User: How does a nanobody grip a site crowded with charged side chains, with only a few hydrophobic ones among them? The target is the yippee-like protein At4g27745 from Andrographis paniculata.

Target sequence: MDDMAEVSAALPKTRIYSCCNCKNLIAFHNQIIPGDFQGRHGSAFLFSHAMNIRLGRSRHRKLTTGEYILADIYCEDCNSLLGWKFLLAEDDSEKYKEGNFLLDTSKVAEVEDED

Starting nanobody: QVQLQESGGGLVQAGGSLRLSCAASGNISSNNLMGWYRQAPGKERELVASIASRRLTLYADSVKGRFTISRDNAKNTVYLQMNSLKPEDTAVYYCAAGRLPVADGDDGYDEEFDYWGQGTQVTVSS

Predicted starting complex, target first:
């Protein structure tokens, strides 16, 4: 049996990200927007969609890439702080982030959907 | 140290307009977030509008489409253009200034408005 490591990857299985605290389903791998992003606690993924979340209030924030209006993302079930949603970006080069969900890699974990 | 002076309040009929001004003086060069709050009798002070160091703006839902915040950095002045005024807009309006919060680490705190004006009364008659 040479290399069977890729058999699962060849099947149409859903790769999911779940809340590290309570395992609630938050996002799908295929919704990742490519890039090297930093969140509140280090590396983060930017997703075009997130589910089972609650947004906090809209707030002004400064990041290393400029000024934004953000809303914090909380897990709907356990209220764990997962990241933030970009609402508005000051710089034109950053406007592609608007409407998208930044999730800290320390707060969501990739799991294989067995269903 | 930042000092804020509001002007432009007054009595106006419903449907009318007012323009509030807030002149800032002192050391305002760092993390320059400015905004307007209001407080009606018996209610908590609430954010009306805020503007970051250049042009990003935030509005309370109750004023969207009617109020416009703007700033003139050469004059260190922020403005609130209030159109289509309603009796429920009656309040003391306060100018506020502070640092633009940095989203890092465990910081989930609200905007840090360190400086406040004395307030200007806006009264909207029905």
């Amino acid at each position: 049996m040479d290399d069977m490591a890729e058999v699962s990857a060849a099947l149409p299985k859903t790769r999911i990200y779940s809340c590290c605290n309570c395992k609630n389903l938050i996002a799908f791998h295929n919704q990742i927007i490519p890039g090297d992003f930093q969140g509140r606690h280090g590396s983060a993924f930017l997703f075009s969609h997130a589910m089972n979340i609650r947004l906090g209030r809209s707030r002004h924030r400064k990041l290393t890439t400029g000024e934004y209006i953000l809303a914090d993302i909380y897990c709907e079930d356990c209220n764990s702080l997962l990241g933030w949603k970009f609402l508005l970006a000051e710089d034109d080069s950053e406007k592609y982030k608007e409407g998208n969900f930044l999730l800290d890699t320390s707060k969501v974990a990739e799991v294989e959907d067995e269903d | 140290q930042v000092q804020l002076q509001e002007s432009g309040g007054g009595l106006v009929q419903a449907g009318g307009s007012l323009r509030l001004s807030c002149a800032a003086s002192g050391n305002i060069s760092s993390n320059n977030l400015m905004g307007w709050y209001r407080q009606a009798p018996g209610k908590e002070r609430e954010l009306v509008a805020s503007i970051a160091s250049r042009r990003l703006t935030l509005y309370a839902d109750s004023v969207k489409g009617r109020f416009t915040i703007s700033r003139d950095n050469a004059k260190n002045t922020v403005y609130l253009q209030m159109n289509s005024l309603k009796p429920e807009d009656t309040a003391v309006y306060y100018c506020a200034a502070g640092r633009l919060p940095v989203a890092d680490g465990d910081d989930g705190y609200d905007e840090e408005f360190d400086y406040w004006g004395q307030g200007t009364q806006v009264t909207v008659s029905s």

Reply: It has to bury surface while giving the polar groups it covers new partners. The site offers basic residues around His60, the acids Glu67 and Glu90, and nonpolar Tyr68 and Ile69. Nanobody numbering here is sequential along the chain. All structures and binding outcomes are computed, with no experiment behind them.

User: In the binder's CDR3, Pro101 rests on target Arg61 and makes a backbone hydrogen bond with Lys62. Is Pro101 to Gln predicted to bind less or more avidly than the starting baseline?

Reply: About equally, so the baseline stays. Gln only grazes target Lys62, but binder Val102 settles against Lys62 and Leu63, which may compensate.

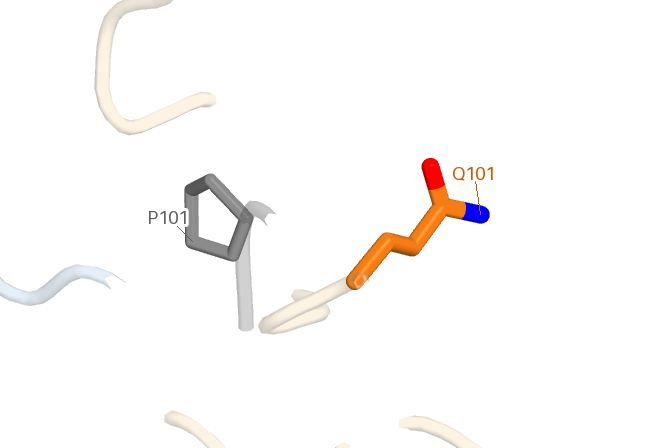
Pro101 to Gln, with the old side chain gray and the new one orange; target residues, blue in close-ups, are too distant to appear here. Each close-up shows one of several predicted models, with close polar atoms joined by dashes; the text follows the consensus of the predictions, so the two can differ.

User: The backbone of binder Gly105 hydrogen-bonds to target Arg40. Should I expect Gly105 to Asp to leave binding intact, or change it?

Reply: Expect it roughly intact, and Gly is kept. Asp hardly reaches Arg40 and forms no salt bridge. An opposite charge nearby evidently isn't enough.

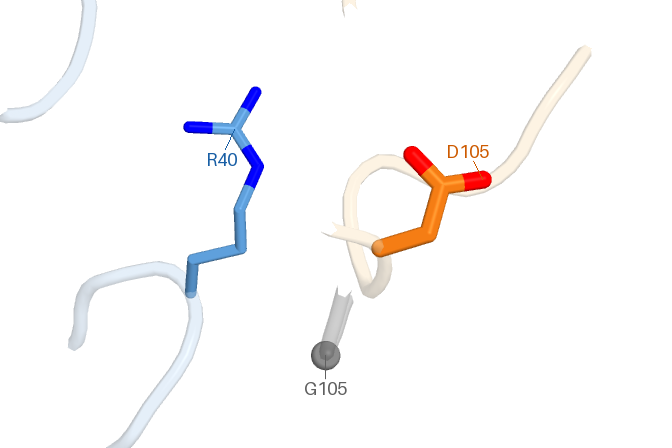
Gly105 to Asp, with target Arg40.

User: In CDR2, binder Ser50 hydrogen-bonds to target His60. Does Ser50 to Gly affect binding?

Reply: It seems to: predicted binding weakens greatly, and the mutation is dropped. No reliable pose emerges to inspect. Gly removes the hydroxyl and loosens the backbone, and either could matter.

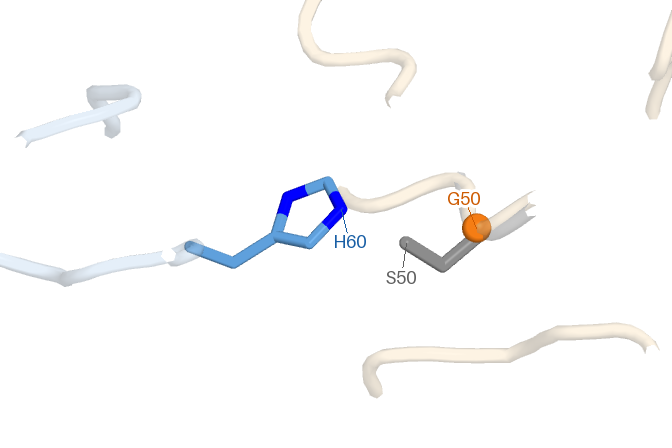
Ser50 to Gly, overlaid on the baseline pose with target His60.

User: Binder Thr57 lightly brushes target His60, Ile69 and Leu88. Does Thr57 to Ala weaken binding?

Reply: No, it is predicted to strengthen it, and this design becomes the baseline. Ala still just brushes His60 and Ile69, so the contacts don't explain the gain. Perhaps a smaller residue lets its neighbors settle better.

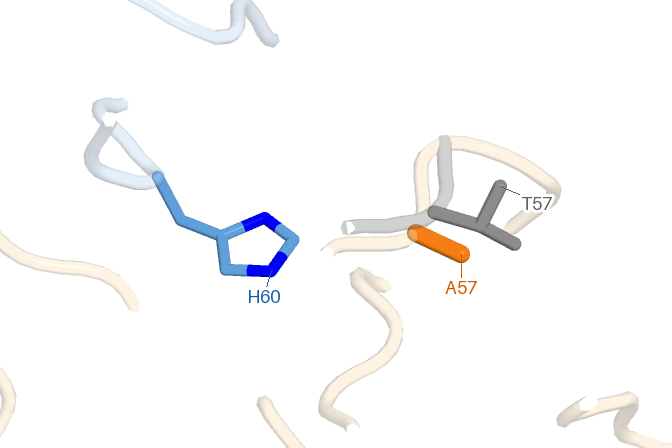
Thr57 to Ala, with target His60.

User: Binder Ala52 sits at the edge of contact with target His60 and Glu67. Does Ala52 to Leu bind less or more avidly than the baseline?

Reply: Less avidly, by prediction, so Ala stays. Leu packs against both, but binder residues 53 to 55 lose polar links to target Glu67, Glu90 and Asp91. It may crowd the loop while covering a carboxylate it cannot hydrogen-bond to.

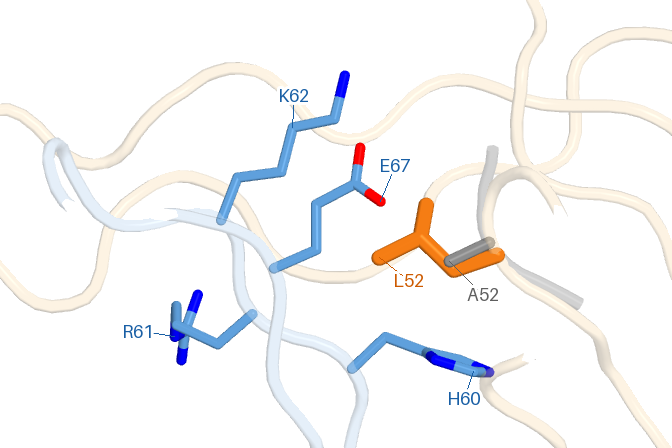
Ala52 to Leu, with target His60, Arg61, Lys62 and Glu67.

User: Binder Leu56 lies against target Glu67, Tyr68, Ile69 and residues 88 to 90, and its backbone hydrogen-bonds to Glu90. Should I expect Leu56 to Ile to change binding?

Reply: Yes, for the worse in the model, so Leu stays. Ile touches the same residues, but the backbone bond goes, as do several neighboring polar links. Branching next to the backbone probably fits less well, so hydrophobicity alone seems insufficient.

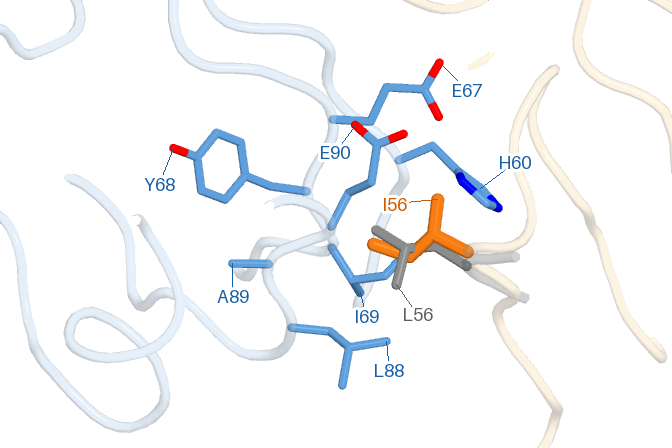
Leu56 to Ile, with target Glu67, Tyr68, Ile69 and Glu90 among the residues shown.

User: Binder Arg55 meets target Glu90 through packing, a salt bridge and a backbone hydrogen bond. Tell me whether Arg55 to Leu affects binding.

Reply: It seems to: computed binding weakens, and Arg is retained. Leu finds no stable contact, and binder Leu56 also loses its backbone bond to Glu90. A long cationic side chain likely suits this acidic edge better.

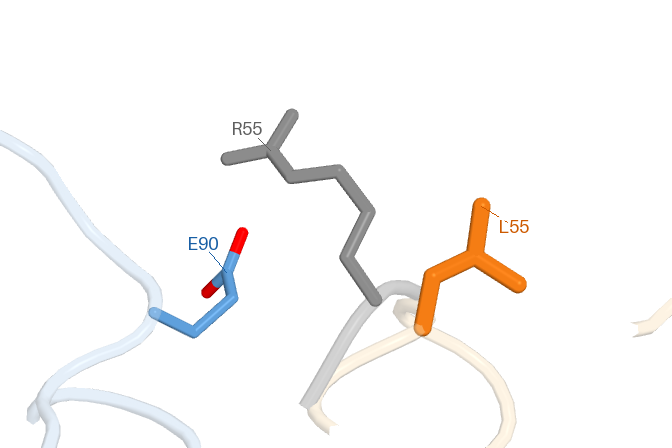
Arg55 to Leu, with target Glu90.

User: In CDR1, binder Asn31 hydrogen-bonds to target Lys62. Does Asn31 to Asp weaken binding?

Reply: No, predicted binding looks unaffected, and the baseline stands. Asp forms a salt bridge with Lys62 but also approaches target Glu67, so attraction and repulsion may cancel.

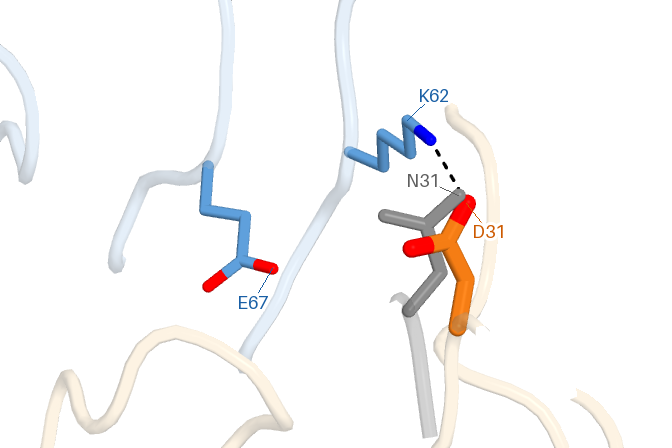
Asn31 to Asp, with target Lys62 and Glu67.

User: Back to binder Ala52 and its faint contact with target His60 and Glu67. Is Ala52 to Thr less or more avid than the baseline?

Reply: More avid, as modelled, and it joins Ala57 in the new baseline. Thr packs against both and hydrogen-bonds to Glu67, while binder Ser53 gives up its bonds to that acid. Leu also added packing here, so the difference probably lies in Thr's compact size and hydroxyl.

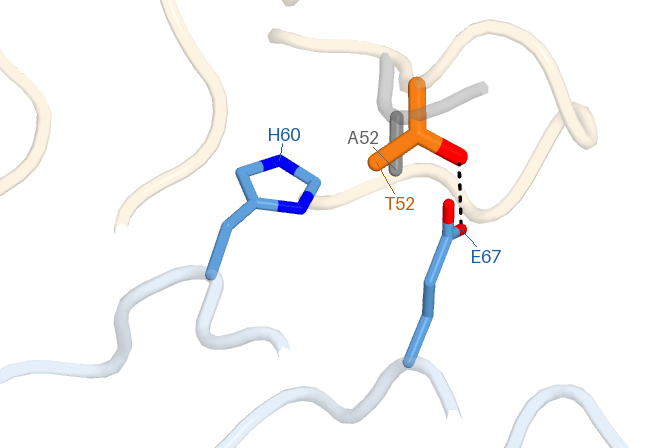
Ala52 to Thr, with target His60 and Glu67.

User: Binder Arg54 now rests on target Glu67 and Glu90, with a salt bridge to Glu90. Should I expect Arg54 to Ile to leave binding intact?

Reply: Expect a change for the worse, so Arg stays. Ile keeps the packing on both acids but loses the salt bridge, which suggests that the charge is what counts.

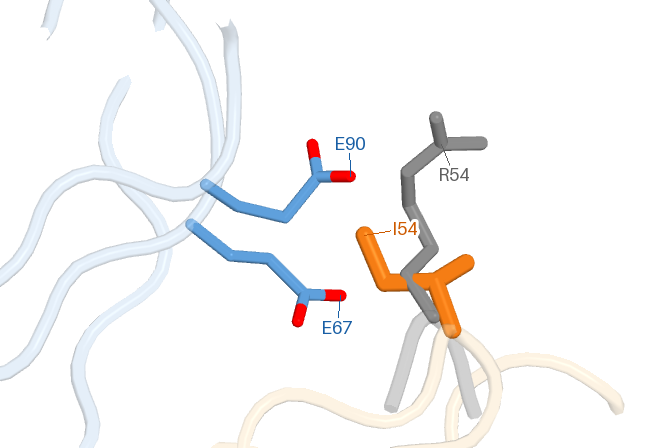
Arg54 to Ile, with target Glu67 and Glu90.

User: Binder Asp110 forms salt bridges with target Arg57 and Arg59. Does Asp110 to Glu affect binding?

Reply: It doesn't appear to in the prediction, and Asp is kept. Glu loses both bridges and only skims Arg57. These pairs may be worth little because water competes for the charges.

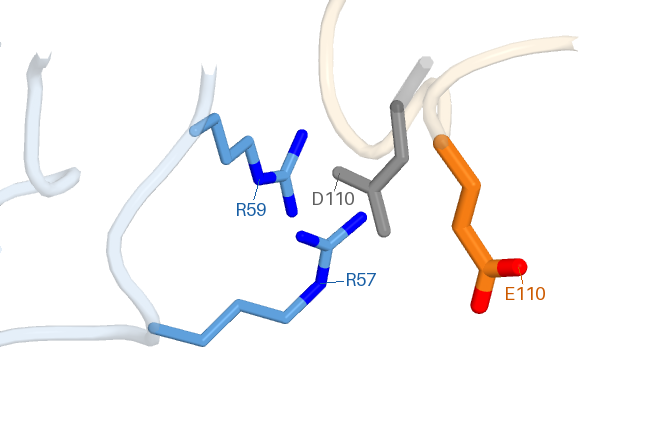
Asp110 to Glu, with target Arg57 and Arg59.

User: Binder Glu111 pairs with target Arg57, leans on Arg59 and hydrogen-bonds to the His60 backbone. Does Glu111 to Asp weaken binding?

Reply: No, computed binding is about the same, and the baseline holds. The shorter Asp makes no lasting contact. The contacts don't explain this tolerance, though the loop has other acids that might stand in.

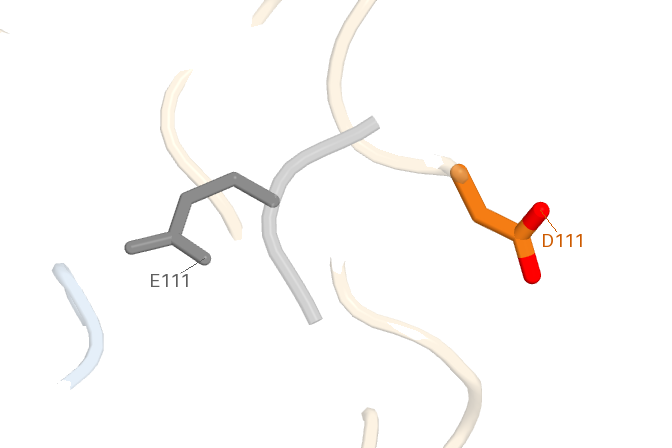
Glu111 to Asp, with no target residue close enough to draw.

User: Returning to binder Ser50 and its hydrogen bond to target His60, does Ser50 to Gln bind less or more avidly?

Reply: Far less avidly, by prediction, so Ser stays. As with Gly, no trustworthy pose forms. Gln can hydrogen-bond but is much longer, so the two results suggest a need for a small polar group at just this distance from His60.

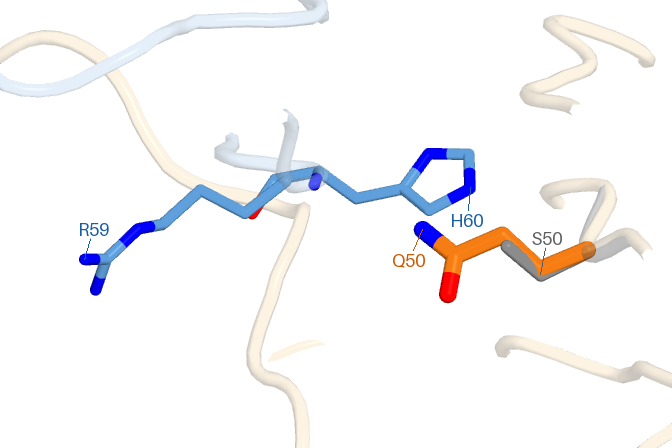
Ser50 to Gln, overlaid on the baseline pose with target Arg59 and His60.

User: Binder Val102 makes only glancing contact with target Arg61 and Lys62. Should I expect Val102 to Trp to change binding?

Reply: Yes, for the better in the model, and Trp102 enters the baseline. It spreads over target Lys62, Leu63 and Thr64, while binder residues 103 to 105 gain contacts with target Trp84, Leu63 and Arg40. The broad ring probably covers surface that Val cannot reach and helps seat the loop.

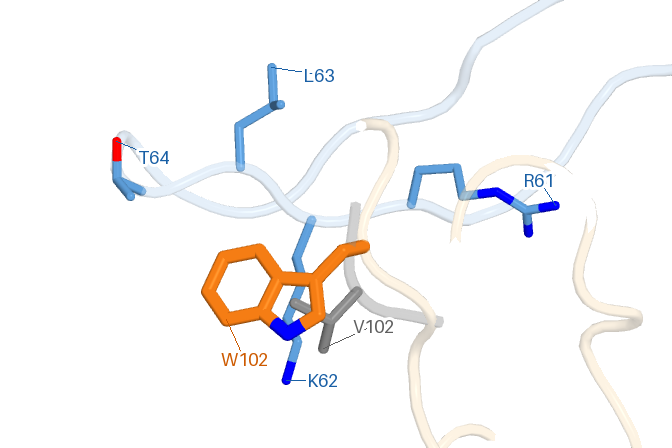
Val102 to Trp, with target Arg61, Lys62, Leu63 and Thr64.

User: Binder Tyr109 now lies against target Arg40 and Leu81. Tell me whether Tyr109 to His affects binding.

Reply: It doesn't appear to, as computed, and Tyr is kept. His has no steady partner and two nearby backbone bonds vanish, but binder Asp110 regains a salt bridge to target Arg59. This stretch seems able to trade one contact for another.

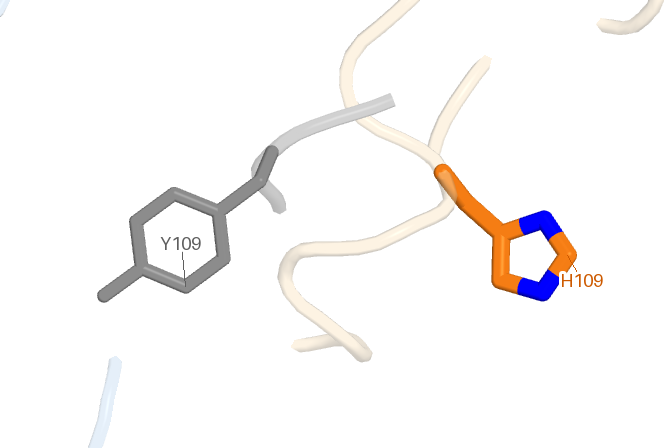
Tyr109 to His, with no target residue close enough to draw.

User: In this baseline, binder Leu56 contacts target Glu67, Tyr68, Ile69 and Glu90. Does Leu56 to Glu weaken binding?

Reply: Yes, the predicted loss is large, and Leu stays. The pose shifts, leaving Glu paired with target Lys95 but near Asp92 and Glu98. Binder Ser50 and Thr52 lose their hold on target His60. A carboxylate is probably unwelcome on a nonpolar patch flanked by acids.

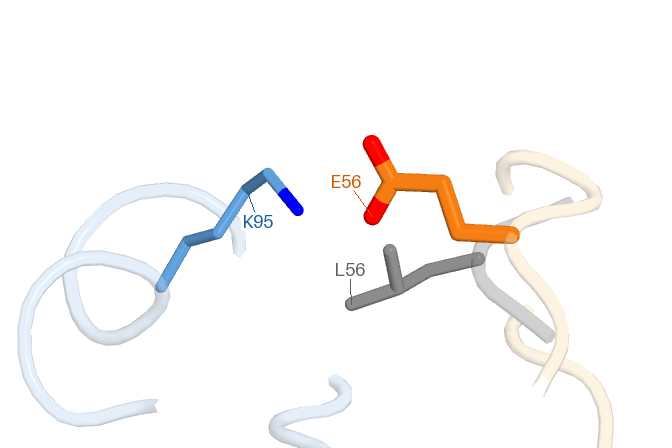
Leu56 to Glu, with target Lys95.

User: Binder Leu100 nestles against target His60, Arg61, Lys62 and Glu67. Is Leu100 to Pro less or more avid than the baseline?

Reply: Much less avid in the prediction, so it is discarded. Pro holds no stable contact, and binder Thr52 also comes away from target His60 and Glu67. Lost reach and a constrained backbone could both contribute.

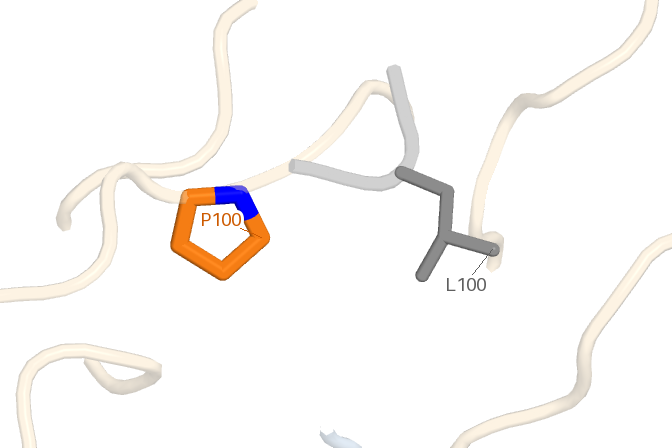
Leu100 to Pro, with no target residue close enough to draw.

User: Which design comes out best overall?

Reply: The one combining Thr57 to Ala, Ala52 to Thr and Val102 to Trp. It is predicted to bind far better than the start, with a confidently modelled interface.

Final nanobody: QVQLQESGGGLVQAGGSLRLSCAASGNISSNNLMGWYRQAPGKERELVASITSRRLALYADSVKGRFTISRDNAKNTVYLQMNSLKPEDTAVYYCAAGRLPWADGDDGYDEEFDYWGQGTQVTVSS

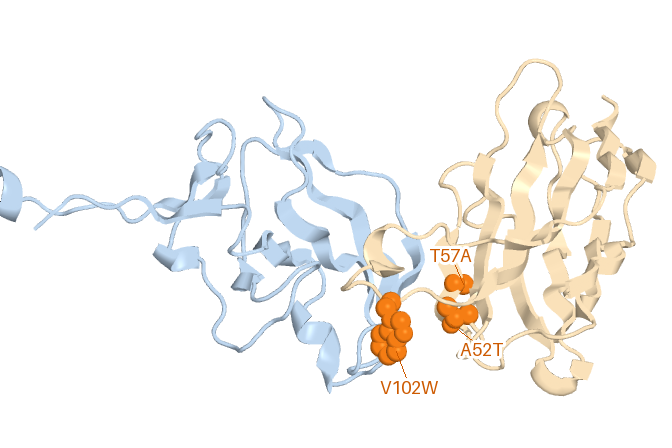
The final complex, with the target pale blue, the binder pale orange and the mutated side chains as orange spheres.

User: What does this target want from a binder?

Reply: The predictions favor a close fit around target His60 and Glu67: small, polar Ser at binder position 50, compact, hydrogen-bonding Thr at 52, and Leu at 100. They favor Leu56 on target Tyr68 and Ile69, with little Ala beside it at 57. Toward target Glu90 they prefer Arg at 54 and also at 55, although Arg55 is not among the final model's main contacts. At 102 they favor a broad aromatic ring over target Lys62 to Thr64.

Binder positions 31, 101, 105 and 109 to 111 each tolerate the one substitution tried, so the charge pairs there look negotiable. The changes to avoid, by these predictions, are shrinking or lengthening Ser50, a bulky hydrophobe at 52, hydrophobes in place of the CDR2 arginines, Ile or especially an acid at 56, and Pro at 100.